Researcher: The target is the L1 transposable element RRM domain-containing protein from Clupeocephala.

Target sequence: MPSKKQGKKDVAEGESAAETAGSMEEASSTASNDPVLLAIESLRLELGKVTTDIKESLKGEIATLERKIDAKFDAMQLIINDHRTTLEHLEQTVTASSDAVTKLQAHVKSLSEQVSELTEKCIDLEGRSKRQNIRIAGIREGLENGQGAREFVAKLLMEVLELDELPVLDRAHRALRSRPEDSDPPRQFIAQVHHGHTMENIMRKVSSQRKLTFNGRSIQIFRDYPSAVVKRRAAFARVRQILRDKPGVKFGILYPAKLRVMYSEGEKLFTDANEAWKFAIEQFGTNK

Starting minibinder: RRSRSRFSRLVQRLREQLAEYVREPRRNGEPISPDGVMEIMQEFFNAFNDDDDDDDGDFGDDDSDGDFLFELFIFLLAQEGGMSEDEAVALLYS

Structure prediction before any mutation:
Amino acid sequence: MPSKKQGKKDVAEGESAAETAGSMEEASSTASNDPVLLAIESLRLELGKVTTDIKESLKGEIATLERKIDAKFDAMQLIINDHRTTLEHLEQTVTASSDAVTKLQAHVKSLSEQVSELTEKCIDLEGRSKRQNIRIAGIREGLENGQGAREFVAKLLMEVLELDELPVLDRAHRALRSRPEDSDPPRQFIAQVHHGHTMENIMRKVSSQRKLTFNGRSIQIFRDYPSAVVKRRAAFARVRQILRDKPGVKFGILYPAKLRVMYSEGEKLFTDANEAWKFAIEQFGTNK
Amino acid sequence: RRSRSRFSRLVQRLREQLAEYVREPRRNGEPISPDGVMEIMQEFFNAFNDDDDDDDGDFGDDDSDGDFLFELFIFLLAQEGGMSEDEAVALLYS
């Protein structure tokens, strides 16, 4: 703020040529004692003073306003600088967080792959454990009538499938849920066949016979697959339903869940039910 | 040809029975009881066995009518019950 207090300017009266003439006229006006001329002169002097006072007051007010504006601008600049510092820190924090997120995303991907690999291994191990298991549905509760479940199921299999000898079972039992009332549907049997060739012979006999009956009632015999395998095979159910209706088409599901289709143009294998569906619609033109 | 028509009607009847059975539990957000599902499955197996025989589409190593019917039942139960096949299998394997 430059101000030597309003650079009070020195106005020399020597610049007024009227001073020489004014001396003679002042004496003349005073000598005449004209009250109007004295009042006019007094009013001129007073007006000059008021004008000067107003100018000095406005200069002071403008200087004060300028100082206030500059002080507010400086205060705003400090706030802006503080915000810049905060933004730089925040930028560093965001960058660090972004890098951590990228690293975590890579770990999640790696863990997801490991989970997938372990899941497939668990399904394979469960499938090996159940390879020689069968399920039998439709056997009334209580028909075993105090017999051991292994003995009962072995005799049932030999009778229904007309086996040459009694199959060796490692175990046999009803499904583990509570025994239903006699009016309710019976629990399935689960049986493990000891010998692999016996298991293959049993399932070959099951596949060659359409109507399986025991004690005058229908039964169904099927493999005891892992739940994940049953799910994958069931995904082809709609496709298999369509293909069953098509003459000249043969199909089957290879373990664990590969749909094999043989038709006039050759053979196709599917691991994805959606691809098999698209193929079946395109190749055979079925509208469901 | 006639067995194809009969099987298609059998499957449609199964769909309708499952849809009717699950309607109230689904509307109410209640779990579906396995007992009624097992009854419908047994009726489906019985109706299949009473149909004319006509197994002429299979050639796979691990494929039987029992496997196909069970897997088809799982698919339809999941579809009509508004559940995953995993949930449907858990219901019937328990």
């Amino acid at each position: 703020m430059p101000s030597k207090k309003q650079g009070k300017k020195d106005v020399a009266e020597g610049e007024s040529a009227a001073e020489t003439a004014g001396s003679m006229e002042e004496a003349s006006s005073t000598a005449s004692n004209d009250p109007v001329l004295l009042a006019i002169e007094s009013l001129r002097l007073e007006l000059g003073k008021v004008t000067t006072d107003i100018k000095e007051s406005l200069k002071g007010e403008i200087a004060t306003l300028e100082r206030k504006i500059d002080a507010k601008f400086d205060a705003m600049q400090l706030i802006i600088n503080d915000h810049r510092t905060t933004l730089e820190h925040l930028e560093q924090t965001v960058t660090a967080s972004s890098d951590a997120v990228t690293k975590l995303q890579a770990h999640v991907k790696s863990l997801s792959e490991q989970v997938s690999e372990l899941t497939e291994k668990c399904i394979d191990l469960e499938g090996r454990s159940k390879r020689q298991n069968i399920r039998i549905a439709g056997i009334r509760e209580g028909l075993e009538n105090g017999q051991g479940a292994r003995e009962f199921v072995a005799k049932l299999l030999m009778e229904v499938l007309e086996l040459d000898e009694l199959p060796v079972l490692d175990r046999a039992h009803r499904a583990l849920r509570s025994r239903p009332e006699d009016s309710d549907p019976p629990r399935q049997f689960i049986a493990q066949v000891h010998h692999g060739h016996t298991m293959e012979n049993i399932m070959r006999k099951v596949s060659s016979q359409r109507k399986l009956t025991f004690n005058g009632r229908s039964i169904q015999i099927f493999r005891d697959y892992p739940s994940a395998v049953v799910k994958r095979r069931a995904a082809f159910a709609r496709v298999r339903q369509i293909l069953r209706d098509k003459p000249g088409v043969k199909f089957g599901i290879l373990y664990p869940a590969k749909l094999r289709v043989m038709y006039s143009e050759g053979e196709k294998l599917f691991t994805d039910a959606n691809e098999a569906w698209k193929f079946a619609i395109e190749q055979f033109g079925t509208n469901k | 040809r006639r067995s194809r028509s009969r099987f298609s009607r059998l499957v449609q009847r199964l769909r309708e029975q499952l849809a009717e059975y699950v309607r109230e539990p689904r509307r109410n957000g209640e779990p579906i009881s396995p007992d009624g599902v097992m009854e419908i499955m047994q009726e489906f197996f019985n109706a299949f066995n009473d149909d004319d025989d006509d197994d002429d589409g299979d050639f796979g190593d691990d494929d039987s009518d029992g496997d196909f019917l069970f897997e088809l039942f799982i698919f339809l139960l999941a579809q009509e019950g508004g559940m995953s096949e995993d949930e449907a299998v858990a219901l019937l394997y328990s």

Modeller: Every structure and outcome here is computed, so each verdict reflects a predicted interface and not a measurement.

Researcher: The first step changes the binder's phenylalanine 59 to leucine. What happens?

Modeller: The prediction is about level, and the starting design remains the baseline. Phe59 sits in a long acidic loop, lying against the target's Lys250, Phe251 and Met262 and making a backbone hydrogen bond with Phe251. Leucine keeps that bond and the Phe251 contact but loses the other side-chain contacts. Elsewhere, the binder's Asp51 loses its hydrogen bond to the target's Lys211. The aromatic ring appears to be dispensable.

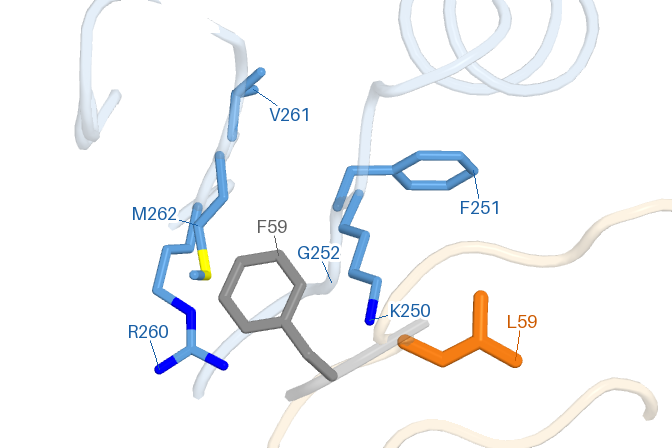
Phenylalanine 59 to leucine near Lys250, Phe251 and Met262, with the old side chain gray, the new one orange and the target's residues blue. Each close-up shows one of several predicted models, with close polar atoms joined by dashes; only those that persist from model to model count as bonds in the text.

Researcher: What about methionine 41 to lysine, in the binder's second helix?

Modeller: That comes out far behind in the prediction and is dropped. Met41 only grazes the target's Gln188, and the lysine variant cannot be placed reliably on the target. So faint a contact does not explain the loss. Possibly methionine supports the binder's own fold in a spot that tolerates charge poorly.

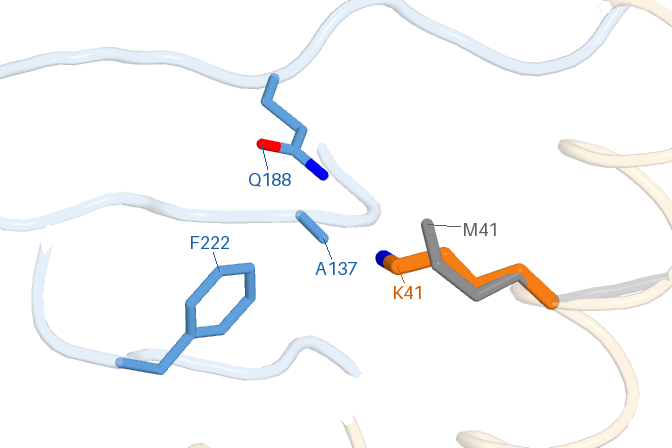
Methionine 41 to lysine, with the variant laid onto the earlier pose near the target's Ala137, Gln188 and Phe222.

Researcher: Back in the binder's loop, how does glycine 57 to tyrosine fare?

Modeller: It comes out ahead and becomes the baseline. Gly57 only brushes the target's Lys250 and Phe251, whereas tyrosine rests against the target's Arg244. An aromatic ring suits the flat, charged end of an arginine, which may account for the gain. The loop's other contacts change too: the binder's Asp62 gives up its salt bridge to the target's Arg223 and its hydrogen bonds to Tyr225 and Arg233, and meets Leu254 instead.

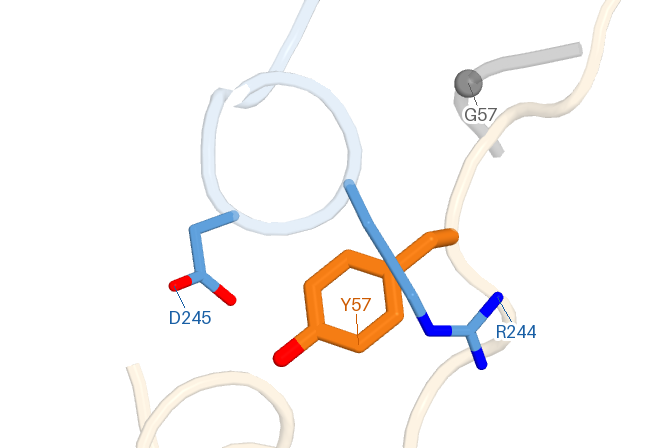
Glycine 57 to tyrosine, with the old binder laid onto the new pose beside the target's Arg244 and Asp245.

Researcher: And phenylalanine 7 to tyrosine, in the binder's first helix?

Modeller: The prediction puts it far behind, so phenylalanine stays. Phe7 lies against the target's Arg244, but with tyrosine there is no trustworthy arrangement of the complex. The only addition is a hydroxyl, which may lack room or a hydrogen-bonding partner. Evidently, being near Arg244 is not enough to make tyrosine a good choice.

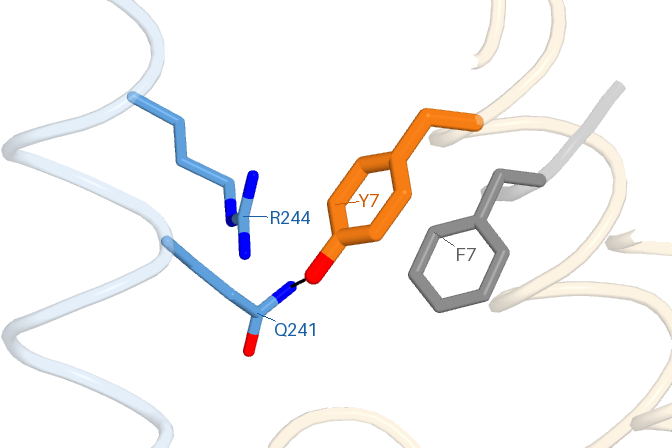
Phenylalanine 7 to tyrosine beside the target's Gln241 and Arg244.

Researcher: What does phenylalanine 68 to tyrosine do in the binder's third helix?

Modeller: This replacement falls behind the baseline and is not kept. Both rings sit against the target's Arg240 and Arg244, and the hydroxyl gains no hydrogen bond to the target. Meanwhile, the binder's Val11 loses touch with the target's Gln241, and the binder's Asp63 with the target's Gly252. The longer side chain may nudge its surroundings without offering anything in return.

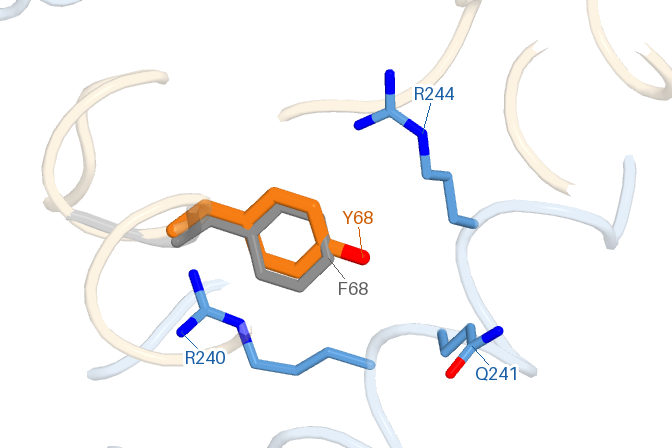
Phenylalanine 68 to tyrosine beside the target's Arg240, Gln241 and Arg244.

Researcher: Next is asparagine 49 to aspartate, in the binder's second helix.

Modeller: Aspartate comes out behind, and asparagine is retained. Asn49 touches the target's Ser218 and hydrogen-bonds to Gln220 and the backbone of Leu212, while its own backbone bonds to the target's Lys211. The variant's position on the target is too uncertain to read contacts from. Asparagine's amide can donate hydrogen bonds and aspartate's carboxylate cannot, so a missing donor is a plausible cause.

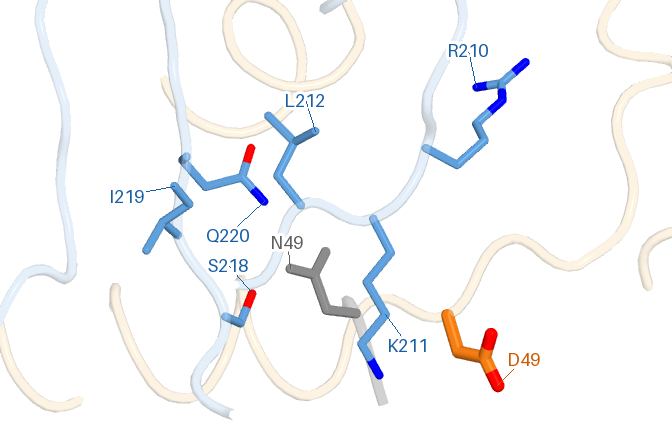
Asparagine 49 to aspartate among the target's Lys211, Leu212, Ser218 and Gln220.

Researcher: How about the binder's phenylalanine 59 to threonine?

Modeller: Threonine comes out ahead in the prediction and joins Tyr57 in the baseline. Before this step, Phe59 touches only the target's Phe251, and Thr59 lies against Arg244 instead. The binder's Asp61 gains a salt bridge to the target's Arg240 and a contact with Phe251, and the binder's Asp62 forms a backbone hydrogen bond with Phe251. Loop contacts with the target's Leu254 and Gly252 disappear.

A small polar residue may let the loop settle differently along the target's strand. That fits leucine's level result, since neither suggests a need for the ring, although leucine is judged on a design without Tyr57.

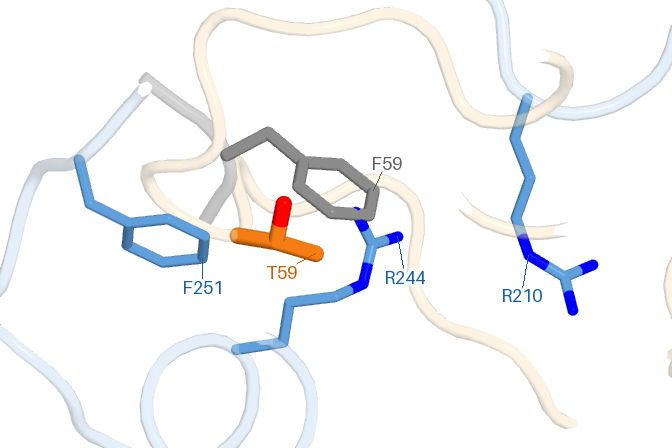
Phenylalanine 59 to threonine near the target's Arg210, Arg244 and Phe251.

Researcher: What follows from glutamate 71 to aspartate, in the binder's third helix?

Modeller: It lands far behind and is discarded. Glu71 forms salt bridges with the target's Arg233 and Arg240 and lies against Arg233 and Ala234. Aspartate keeps the bridges but loses Ala234, and the binder shifts on the target. Despite new contacts with the target's Pro185 and Gln188, the binder's Asn49 loses the target's Ser218 and Gln220, and the binder's Asp61 loses its bridge to Arg240. The shorter side chain probably reaches the arginines only at the expense of the fit elsewhere.

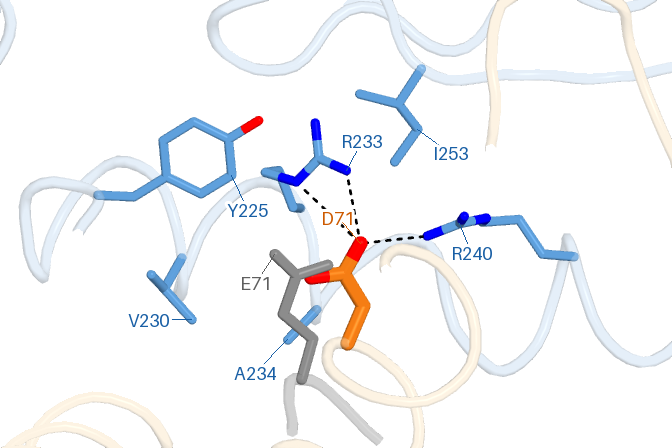
Glutamate 71 to aspartate near the target's Arg233, Ala234 and Arg240.

Researcher: And methionine 38 to arginine, in the binder's second helix?

Modeller: In the prediction it trails far behind, leaving the baseline unchanged. Met38 makes only glancing contact with the target's Arg177 and Pro185, and the arginine variant has no dependable placement. Repulsion from Arg177 is one possible reason and disruption of the binder's own packing is another, but the contacts cannot decide between them.

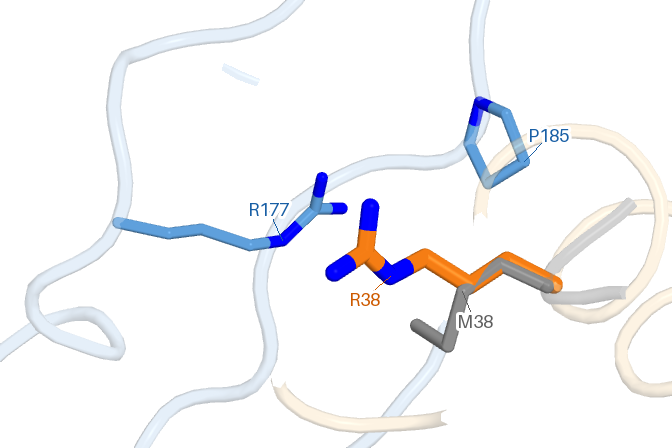
Methionine 38 to arginine, with the variant laid onto the earlier pose near the target's Arg177 and Pro185.

Researcher: What about glycine 66 to asparagine, in the binder's third helix?

Modeller: Asparagine comes out far behind, so glycine stays. Gly66 skims the target's Gln220, Ile221 and Phe222, and Asn66 adds a hydrogen bond to the Ile221 backbone. The binder's second helix also picks up contacts with the target's Asp184, Gln220 and Arg210. However, the binder's Asn49 loses the target's Ser218 and Gln220, and the binder's Thr59 leaves the target's Arg244. A side chain here may act as a wedge where glycine allows a close approach.

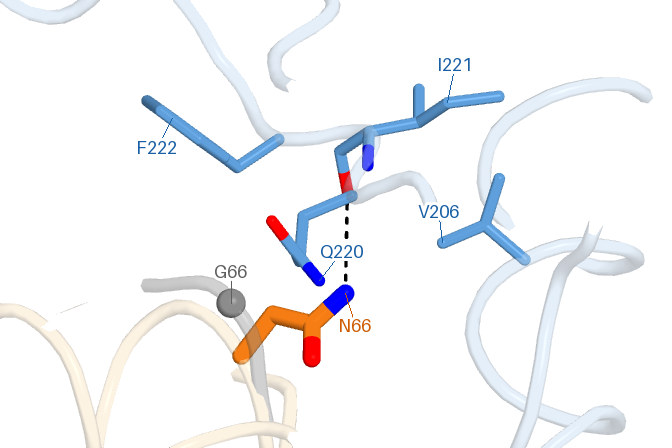
Glycine 66 to asparagine beside the target's Gln220, Ile221 and Phe222.

Researcher: How does glutamate 39 to arginine fare in the binder's second helix?

Modeller: The prediction places it ahead, and it enters the baseline. Glu39 rests against the target's Pro185. Arginine keeps that contact and adds a salt bridge to the target's Asp184, while the binder's Phe7 gains contact with the target's Gln241. Much of this target surface is basic, but this loop presents an acid, so better charge matching is the likely explanation.

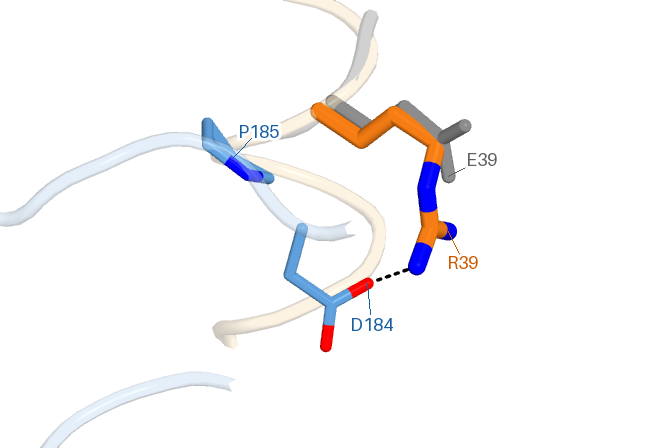
Glutamate 39 to arginine beside the target's Asp184 and Pro185.

Researcher: In the binder's loop, what does glycine 60 to asparagine do?

Modeller: It comes out about even and is not carried forward. Gly60 makes a backbone hydrogen bond with the target's Phe251. Asparagine preserves it, touches the target's Lys250 and Phe251, and hydrogen-bonds to the backbones of Leu243 and Val249. But the binder's Asp58 loses its salt bridge to Lys250, and the binder's Phe7 parts from the target's Gln241. The gains and losses may simply cancel.

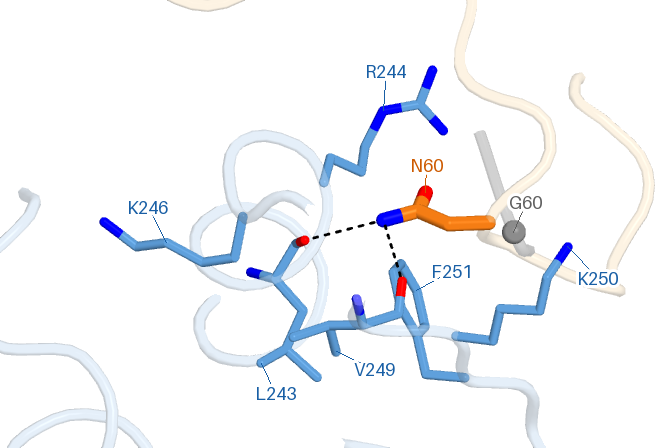
Glycine 60 to asparagine near the target's Leu243, Val249, Lys250 and Phe251.

Researcher: And valine 11 to leucine, in the binder's first helix?

Modeller: Neither design pulls ahead, so the baseline keeps valine. Both side chains lie against the target's Gln241. Elsewhere, the binder gains contact with the target's Phe222 and hydrogen bonds to the backbones of Ile219 and Tyr225, while the binder's Asn49 stops leaning on the target's Lys211. Position 11 seems to accept either aliphatic residue.

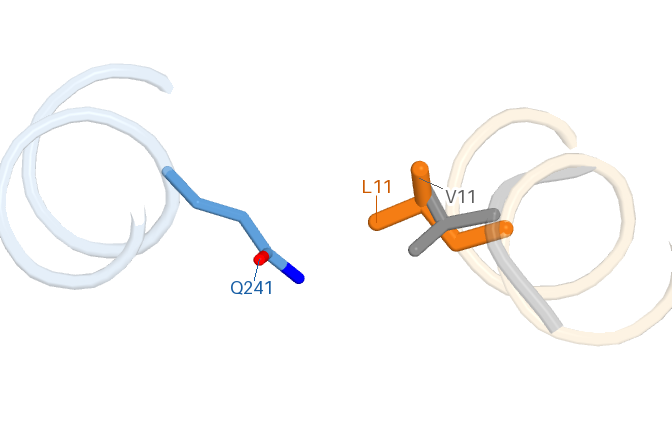
Valine 11 to leucine beside the target's Gln241.

Researcher: What about aspartate 51 to glutamine, in the binder's loop?

Modeller: The prediction is essentially unchanged, and aspartate stays. Both residues hydrogen-bond to the target's Lys211 through their own backbone, which probably explains why the side chain matters little. The salt bridge from the binder's Asp58 to the target's Lys250 disappears without an evident cost.

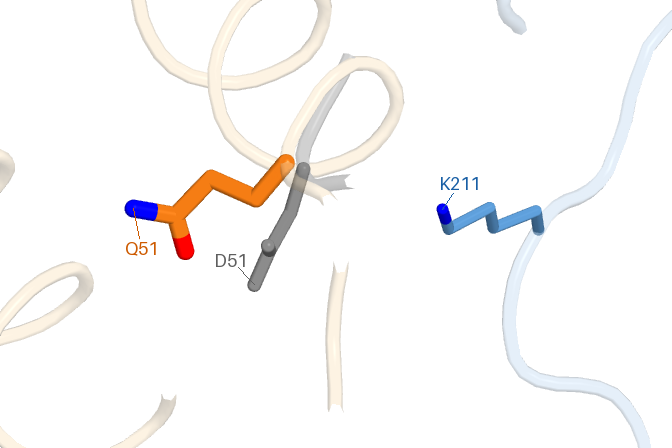
Aspartate 51 to glutamine beside the target's Lys211.

Researcher: How does aspartate 67 to glutamine do in the binder's third helix?

Modeller: Glutamine comes out ahead and is kept in the baseline. Asp67 lies against the target's Phe222 and hydrogen-bonds to the backbone of Arg223. Gln67 does both and also reaches the target's Tyr225. In the fourth helix, the binder's Tyr93 gains a hydrogen bond to the Tyr225 backbone, and its Val89 trades the target's Val230 for Lys231. A longer, neutral side chain plausibly suits this aromatic patch better than a short, charged one.

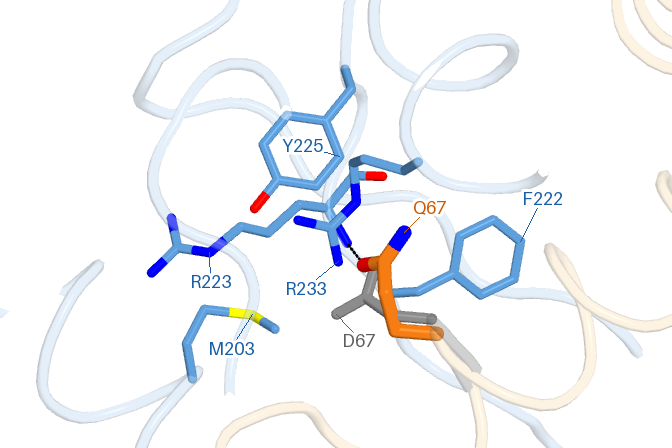
Aspartate 67 to glutamine near the target's Phe222, Arg223 and Tyr225.

Researcher: Which design is best overall?

Modeller: The one combining glycine 57 to tyrosine, phenylalanine 59 to threonine, glutamate 39 to arginine and aspartate 67 to glutamine. It comes out far ahead of the start, with a confidently predicted interface.

Final sequence: RRSRSRFSRLVQRLREQLAEYVREPRRNGEPISPDGVMRIMQEFFNAFNDDDDDDDYDTGDDDSDGQFLFELFIFLLAQEGGMSEDEAVALLYS

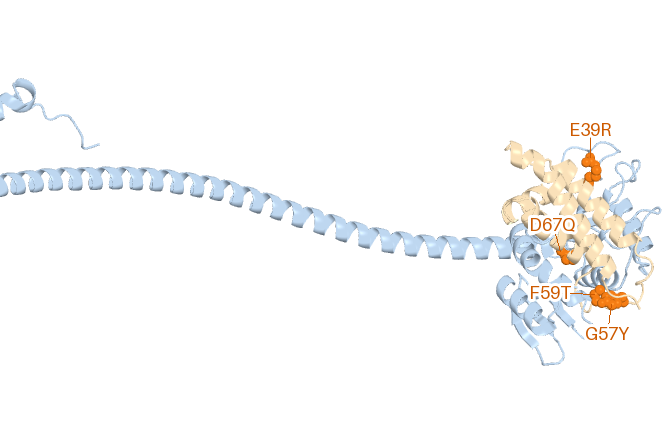
The whole final complex, with the target pale blue, the binder pale orange and the side chains that differ from the start as orange spheres.

Researcher: So what does this target want from a binder?

Modeller: The predictions favor acids facing its basic surface. The binder's Glu71 has the reach for the target's Arg233 and Arg240, and the binder's Asp61, Asp63 and Asp65 add bridges to those arginines or to Arg210 and Arg244. Charge is best matched locally, with arginine at binder position 39 for the target's Asp184, and neutral amides at 49 and 67 for hydrogen bonds to the target's backbone.

They favor phenylalanine at binder positions 7 and 68, against the target helix carrying Gln241 and Arg244. In the loop, they favor Tyr57, which ends up hydrogen-bonded to the Arg244 backbone, a small Thr59, and backbone pairing with the target's Phe251. The binder's Phe45, Phe70, Phe75 and Tyr93 also contribute contacts, though no step tests them, while positions 11, 51 and 60 tolerate the replacements tried.

The predictions argue against tyrosine at binder positions 7 and 68, aspartate at 49 and 71, basic residues in place of Met38 and Met41, and crowding the close approach at Gly66.